The site considered here poses a problem of mixed chemistry: a binder has to cover a stretch of tryptophan and leucine side chains while also accommodating the glutamates, serines and loop backbone around them. The target is a rolling circle replication-associated protein from Allomuricauda oceanensis, possibly a single domain of it, and the binder is a 78-residue miniprotein that meets it with two helices. All structures and binding effects described here are computed, and none has been measured.

Target sequence: MYTLESNKLVKEWGSWLGSMSWDYFVTITYKFDVTMKQNQRLMNDLSNYLHSSGEGICVFWVTESAYGKAHTHNHMLVMGPNIYRLIFNFFNKRKLISDKFVRFLKYRKNLGANFYVAKYLGSAYTDYGLINTTLK

Starting binder sequence: MSKKEKKIAYYEKQIRLIKVALDFLSLQLDHDLKKSKKAGGKDKKILKKIKETKRHMKRFREFLKIHEKALEKVKKSN

A model of the two together, with the target as the first chain:
């Protein structure tokens, strides 16, 4: 019963995320293993950084973990003025990324990145968050 | 963690996730309502977006009730 409701919830997330005007689909591959707690702290730092920018920014992020082990990837849907530069500068400052560890793909509604990131929400071994500076 | 504790954690995670979506949708709705008012209430694209946002909010509220009910049932189980 709840498995059916869980699938419907993931589809609603995918549909809702797909209704927004994302600029990029971003994949961050961490150079080192990070724990779920460390990733959450990094995402909180990202949120503070983006809020301080003064720009209207929205980020939906999800991270994946292999069977509850270290997190190796963070997938993001991002939008807002200068979002490419802001995301790149944030991670480059921390020396967590290079061209090899960050991938920015221009968002295309027909490629289904919205459903791709939403599928992780049904897994017990993911973490997620939403950053929204647009309404303060 | 026990099986019961794992189920509780799962439902608490899903409820938190749904509340994050509803918070975002509420802010998006407020933003779009203000934008519609500035456009004189006649911009059909903004009005359509407002209707879609409200529909998403309704669906997430329904999912919230379902998951809150499921959490309560798990907490009361043996």
């Amino acid at each position: 019963m709840y498995t059916l409701e869980s699938n419907k919830l993931v589809k609603e997330w995918g549909s809702w995320l797909g209704s927004m005007s994302w600029d990029y689909f971003v994949t961050i591959t961490y150079k080192f293993d990070v724990t779920m707690k460390q990733n959450q702290r990094l995402m909180n730092d990202l949120s503070n950084y983006l809020h301080s920018s003064g720009e209207g920014i929205c980020v939906f992020w999800v991270t994946e973990s292999a069977y509850g082990k270290a997190h190796t990837h963070n997938h993001m849907l991002v939008m807002g003025p200068n979002i490419y530069r802001l995301i790149f500068n944030f991670f480059n400052k921390r020396k967590l990324i290079s061209d090899k560890f960050v991938r920015f793909l221009k968002y295309r509604k027909n490629l289904g990145a919205n459903f791709y990131v939403a599928k992780y929400l049904g897994s017990a071994y993911t973490d997620y968050g939403l950053i929204n500076t647009t309404l303060k | 963690m026990s099986k019961k504790e794992k189920k509780i954690a799962y439902y608490e995670k899903q409820i938190r996730l749904i509340k994050v979506a509803l918070d975002f949708l509420s802010l998006q709705l407020d933003h779009d309502l203000k934008k519609s008012k500035k456009a004189g209430g006649k911009d059909k694209k903004i009005l359509k977006k407002i209707k879609e946002t409200k529909r998403h909010m309704k669906r997430f509220r329904e999912f919230l009730k379902i998951h809150e009910k499921a959490l309560e049932k798990v907490k009361k189980s043996n």

At the start, the binder's first helix lays L17, A21 and F24 across target W13, W16, L121, Y128 and L130. Its second helix brings F60 and F63 against the target helix bearing L9 and E12. Each design is made from, and compared with, the best sequence so far, called the template.

The first design, L17I+F60Y, is predicted to bind far more weakly than the starting template. Binder L17 packs against target W13, L121 and Y128, and binder F60 against target L9, E12, W13 and W16. The variant has no reliably modelled binding mode, so its contacts cannot be described. Isoleucine branches closer to the backbone and tyrosine brings a hydroxyl into a largely nonpolar pocket; either could disturb the fit. Neither replacement is kept.

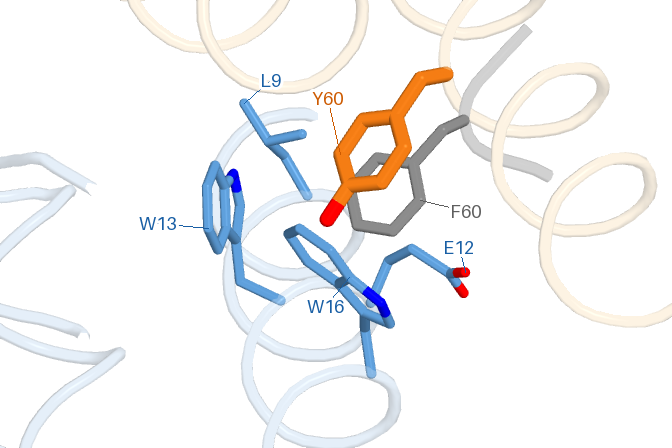
F60Y is shown with target L9, E12, W13 and W16; in the close-ups the old side chain is gray, the new one orange and the target's residues blue. The close-ups each come from a single predicted structure, whose polar contacts are dashed; the discussion ignores those that don't recur across predictions.

With L27A, predicted affinity is essentially unchanged. The leucine, on the first helix, rests against L135 in the target's C-terminal loop, whereas alanine only grazes it. This peripheral contact appears to contribute little. The template retains L27.

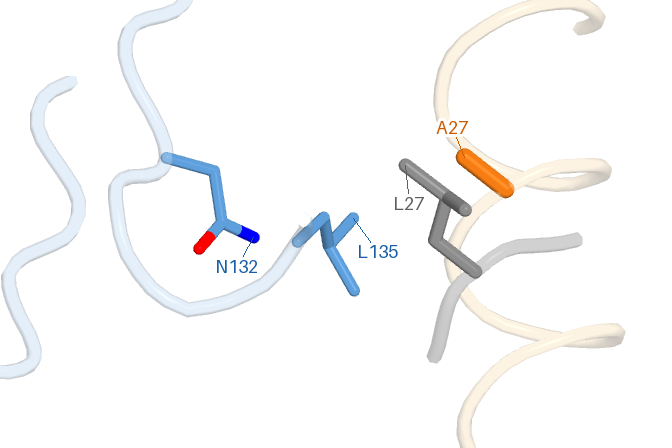
L27A is shown beside target N132 and L135.

Y10F is predicted to bind more tightly. On the first helix, the binder's tyrosine forms a hydrogen bond to target S6. Phenylalanine lacks the hydroxyl and instead packs against target M1, S6 and A124. A plausible reading is that nonpolar contact between the target's N-terminus and the A124 loop is worth more than a hydrogen bond that competes with water. F10 enters the template.

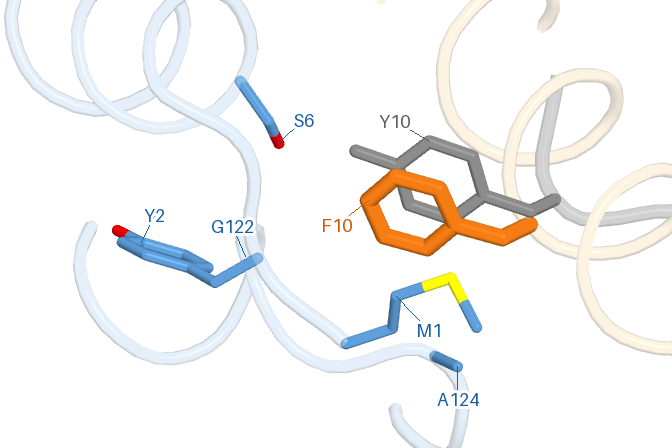
Y10F is shown among target M1, Y2, S6, G122 and A124.

R59K is computed to be favorable. The arginine, on the second helix, both packs against target E12 and forms a salt bridge with it. Lysine preserves the positive charge and the packing, but the salt bridge is absent from the model. The contacts therefore do not explain the gain. The template now carries Y10F+R59K.

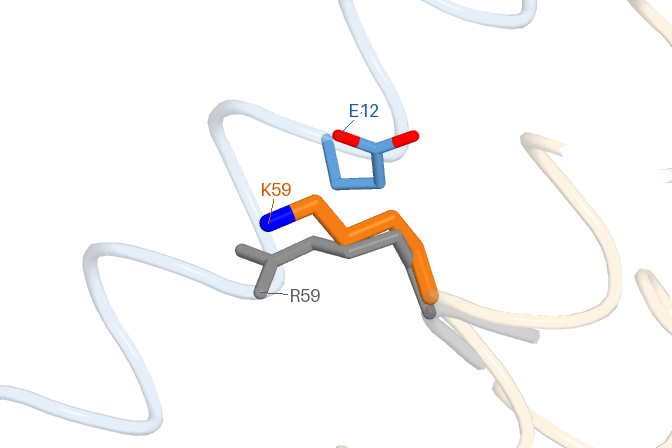
R59K is shown next to target E12.

For K13N, predicted binding is much weaker. Binder K13 reaches from the first helix to hydrogen-bond with target T126 and the backbone of S123. Asparagine retains the packing and backbone hydrogen bond with target Y128 but loses the bonds to S123 and T126. The shorter, neutral side chain probably cannot span the distance to this loop. K13 stays.

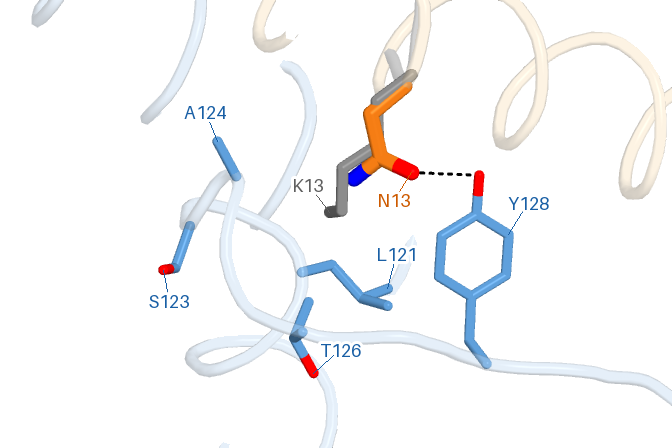
K13N is shown with target L121, S123, A124, T126 and Y128.

The reversion F10Y gives a much lower predicted affinity. In the current template, binder F10 packs against target Y2, S6 and A124. Tyrosine keeps the Y2 contact and recovers its hydrogen bond to S6, but no longer packs against A124. With either arginine or lysine at binder position 59, then, the predictions prefer the ring without a hydroxyl, and F10 is retained.

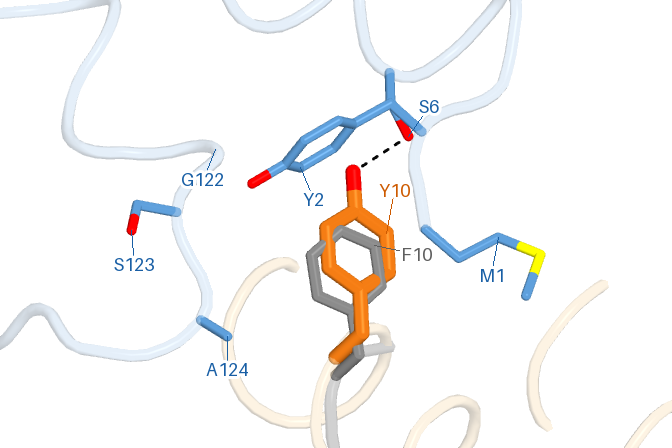
F10Y is shown among target M1, Y2, S6, G122, S123 and A124.

K13A+Q14N is predicted to bind worse than the template. Alanine gives up the lysine's hydrogen bonds and makes only marginal contact with target Y128. At binder position 14, asparagine still packs against target L9 but lacks the glutamine's hydrogen bond to S6. Nearby contacts rearrange: binder L17 gains L9, V20 moves from target L130 to Y128, and F10 loses A124. Shortening both polar side chains may loosen this part of the helix, although their shares of the loss cannot be separated. The pair is discarded.

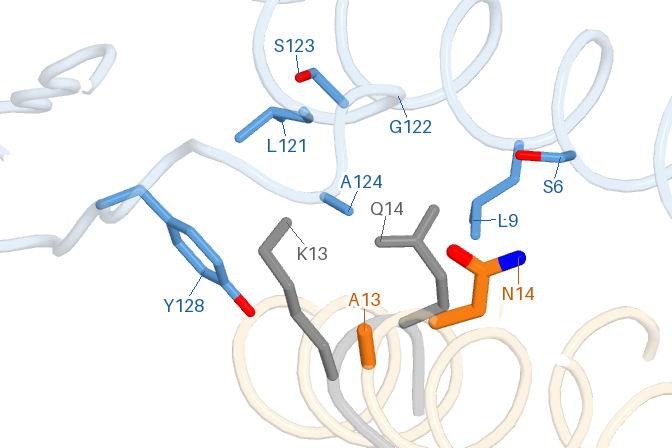
K13A+Q14N is shown with target S6, L9, L121, G122, S123, A124 and Y128.

H67Y is computed to be strongly unfavorable. The histidine, on the second helix, packs against target E5 and L9. Tyrosine keeps L9 and adds a hydrogen bond to the backbone of target S6, but loses E5. On the first helix, binder F10 loses target Y2, and K13 loses its hydrogen bonds to the backbone of S123 and with Y128. The larger ring may shift the whole binder, at a cost that the new bond does not repay. H67 remains.

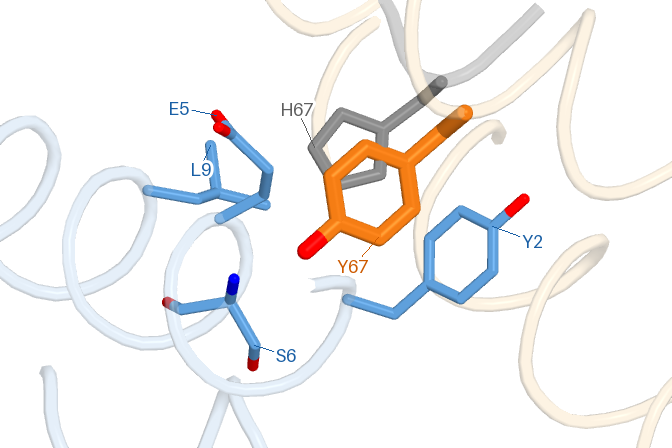
H67Y is shown near target Y2, E5, S6 and L9.

The design L27D+Q28S is predicted to bind far worse. Both original side chains lie against target L135, and the variant cannot be placed on the target with confidence. Since alanine is tolerated at position 27, loss of the leucine alone is an unlikely cause. A carboxylate beside a nonpolar target residue, the shorter side chain at position 28, or both may be responsible. The template is unchanged.

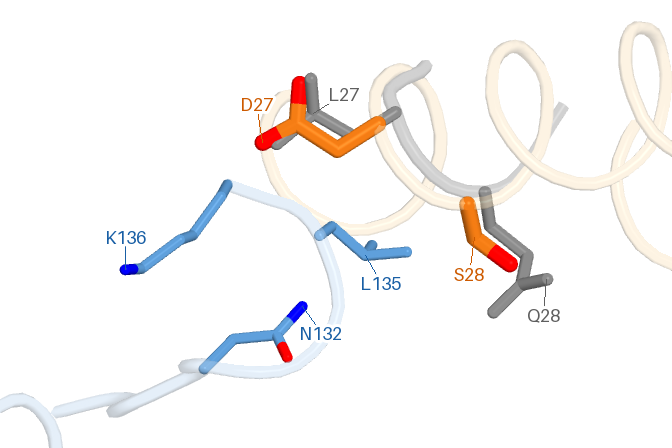
L27D+Q28S is shown with target N132, L135 and K136.

Predicted affinity is lower for L17M+F24V. Methionine packs against the same target residues as binder L17, namely W13, L121 and Y128, though the backbone hydrogen bond with Y128 disappears. Binder F24 spans target W16, M20, C58, L130, N132 and L135, of which valine reaches only W16 and L130. Binder R16 also loses a salt bridge to target D127. An underfilled pocket at position 24 is a reasonable explanation, but the methionine may contribute. Neither replacement is carried forward.

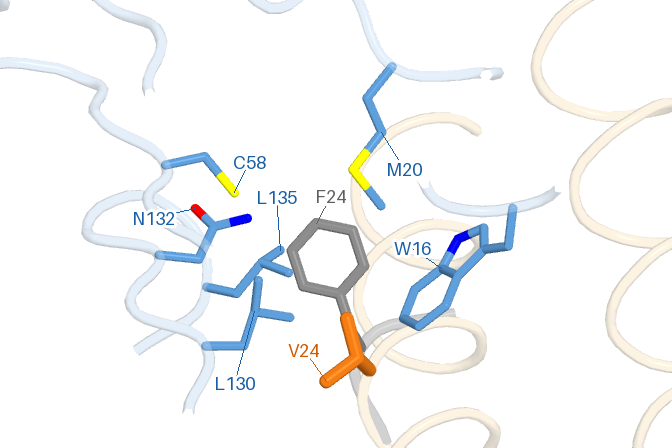
F24V is shown with target W16, M20, C58, L130, N132 and L135.

K13W is predicted to bind much more weakly. The tryptophan packs against target Y128 and hydrogen-bonds to the backbone of L121, but the lysine's bonds to S123 and T126 are gone. Binder F10 also loses target Y2 and A124. Asparagine, alanine and tryptophan all lack the S123 and T126 bonds, which suggests that this loop suits a long, flexible, positively charged donor. The template keeps its lysine.

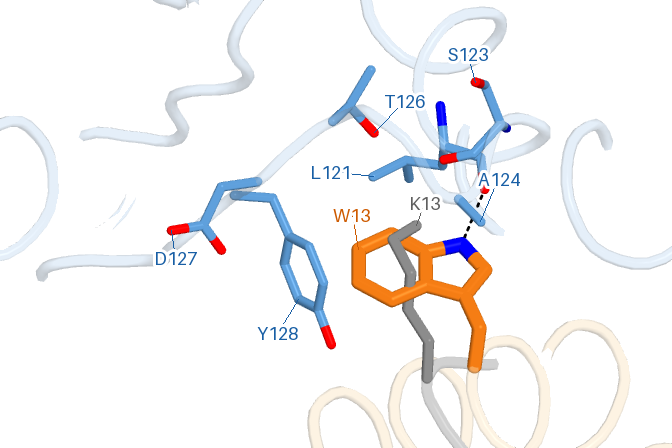
K13W is shown with target L121, S123, A124, T126, D127 and Y128.

With Q28E, predicted binding is far weaker. Binder Q28 packs against target L135, and the glutamate variant yields no dependable model of the complex. The two side chains are almost the same size, so the likely cause is the negative charge, or the loss of the amide's donor group. A carboxylate is costly to shield from water beside a leucine. Q28 is retained.

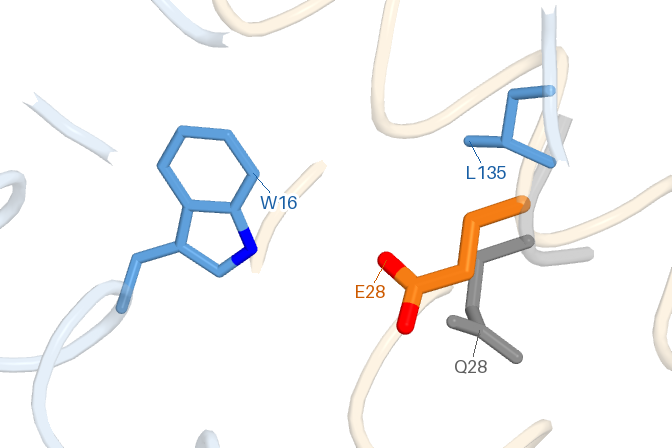
Q28E is shown near target W16 and L135.

R16A+L17E has a much lower predicted affinity. In the template, binder R16 forms a salt bridge with target D127 and both packs and hydrogen-bonds with Y128, while L17 sits among target W13, L121 and Y128. No convincing arrangement emerges for the variant. Removing a charge pair and putting a carboxylate in a hydrophobic pocket could each be costly, and this design does not distinguish them. Both replacements are dropped.

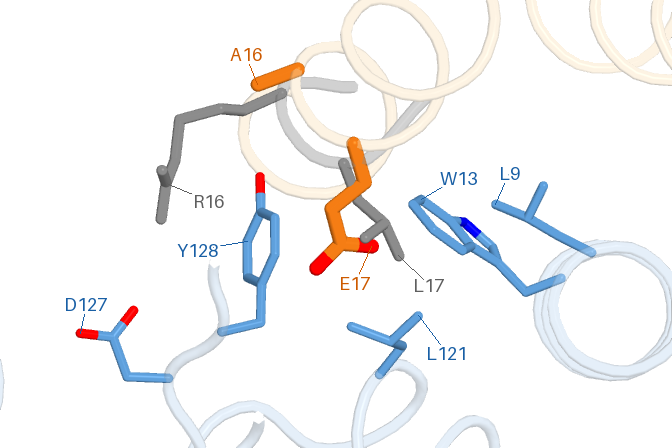
R16A+L17E is shown with target L9, W13, L121, D127 and Y128.

I18T+A21P is predicted to bind better. Threonine packs against target L9 as isoleucine does, and proline against target W13 and W16 as alanine does. The differences lie earlier in the first helix: binder K7 gains target M1, F10 trades Y2 and A124 for M1 and T3, and K13 loses its backbone hydrogen bond with Y128. Proline usually strains or bends a helix, but here it may adjust the helix's path while offering a compact ring to the tryptophans. Neither replacement is tested alone, so the gain belongs to the pair, and both join the template.

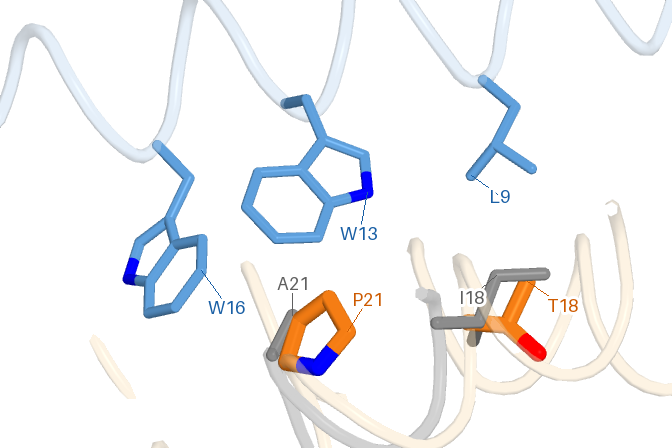
I18T+A21P is shown against target L9, W13 and W16.

F10L+Y11S is computed to be unfavorable. Binder F10 packs against target M1, T3 and S6, with Y11 only brushing M1 and T3. Neither leucine nor serine holds a persistent contact with the target. Binder K7 loses M1 as well, although A70 gains target Y2. The smaller side chains seem unable to engage the target's N-terminus, and the template keeps both aromatic residues.

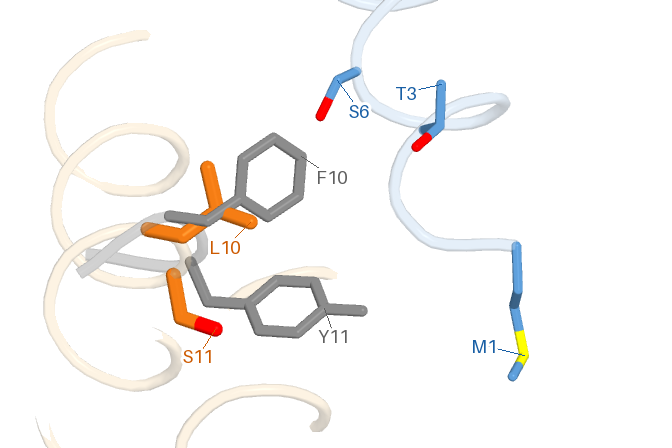
F10L+Y11S is shown near target M1, T3 and S6.

For T18F, predicted affinity is much lower. Phenylalanine packs against target L9, as threonine does. Binder K13 and R16 gain polar contacts with target T126, D127 and Y128, but K7 loses M1 and F10 loses T3 and S6. Isoleucine and threonine are both compatible with the F10 contact to S6, so the bulkier ring may be pushing the helix away from the target's N-terminus. T18 stays.

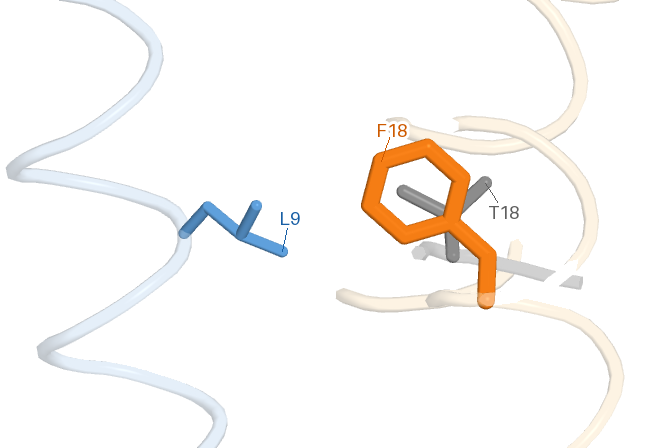
T18F is shown against target L9.

The best design overall is Y10F+I18T+A21P+R59K. It is predicted to bind far more tightly than the starting sequence, and its interface is modelled with confidence.

Final binder sequence: MSKKEKKIAFYEKQIRLTKVPLDFLSLQLDHDLKKSKKAGGKDKKILKKIKETKRHMKKFREFLKIHEKALEKVKKSN

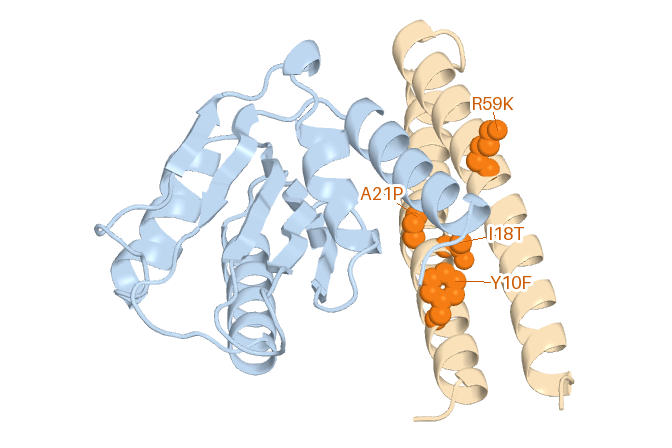
The whole final complex is shown with the target in pale blue, the binder in pale orange and the side chains that differ from the start as orange spheres.

Against this target, the predictions favor a nonpolar core over target L9, W13, W16, L121, Y128 and L130, supplied by binder L17, F24 and F60 together with V20, P21, L25 and F63. Designs that alter L17, F24 or F60 all have weaker predicted binding, though each carries two replacements. Around the core, the models prefer phenylalanine at binder position 10 against the target's N-terminus, and lysine at 13 to hydrogen-bond with the loop backbone, at L121 and S123 in the final complex. They also favor threonine at 18 paired with proline at 21, lysine at 59 beside target E12, histidine at 67 near E5, and neutral glutamine at 28 against L135, while position 27 tolerates alanine. The predictions argue against a hydroxyl on the ring at 10, larger aromatic side chains at 13, 18 and 67, a shortened side chain at 13, and an acid at 28, with less direct evidence against acids at 17 and 27.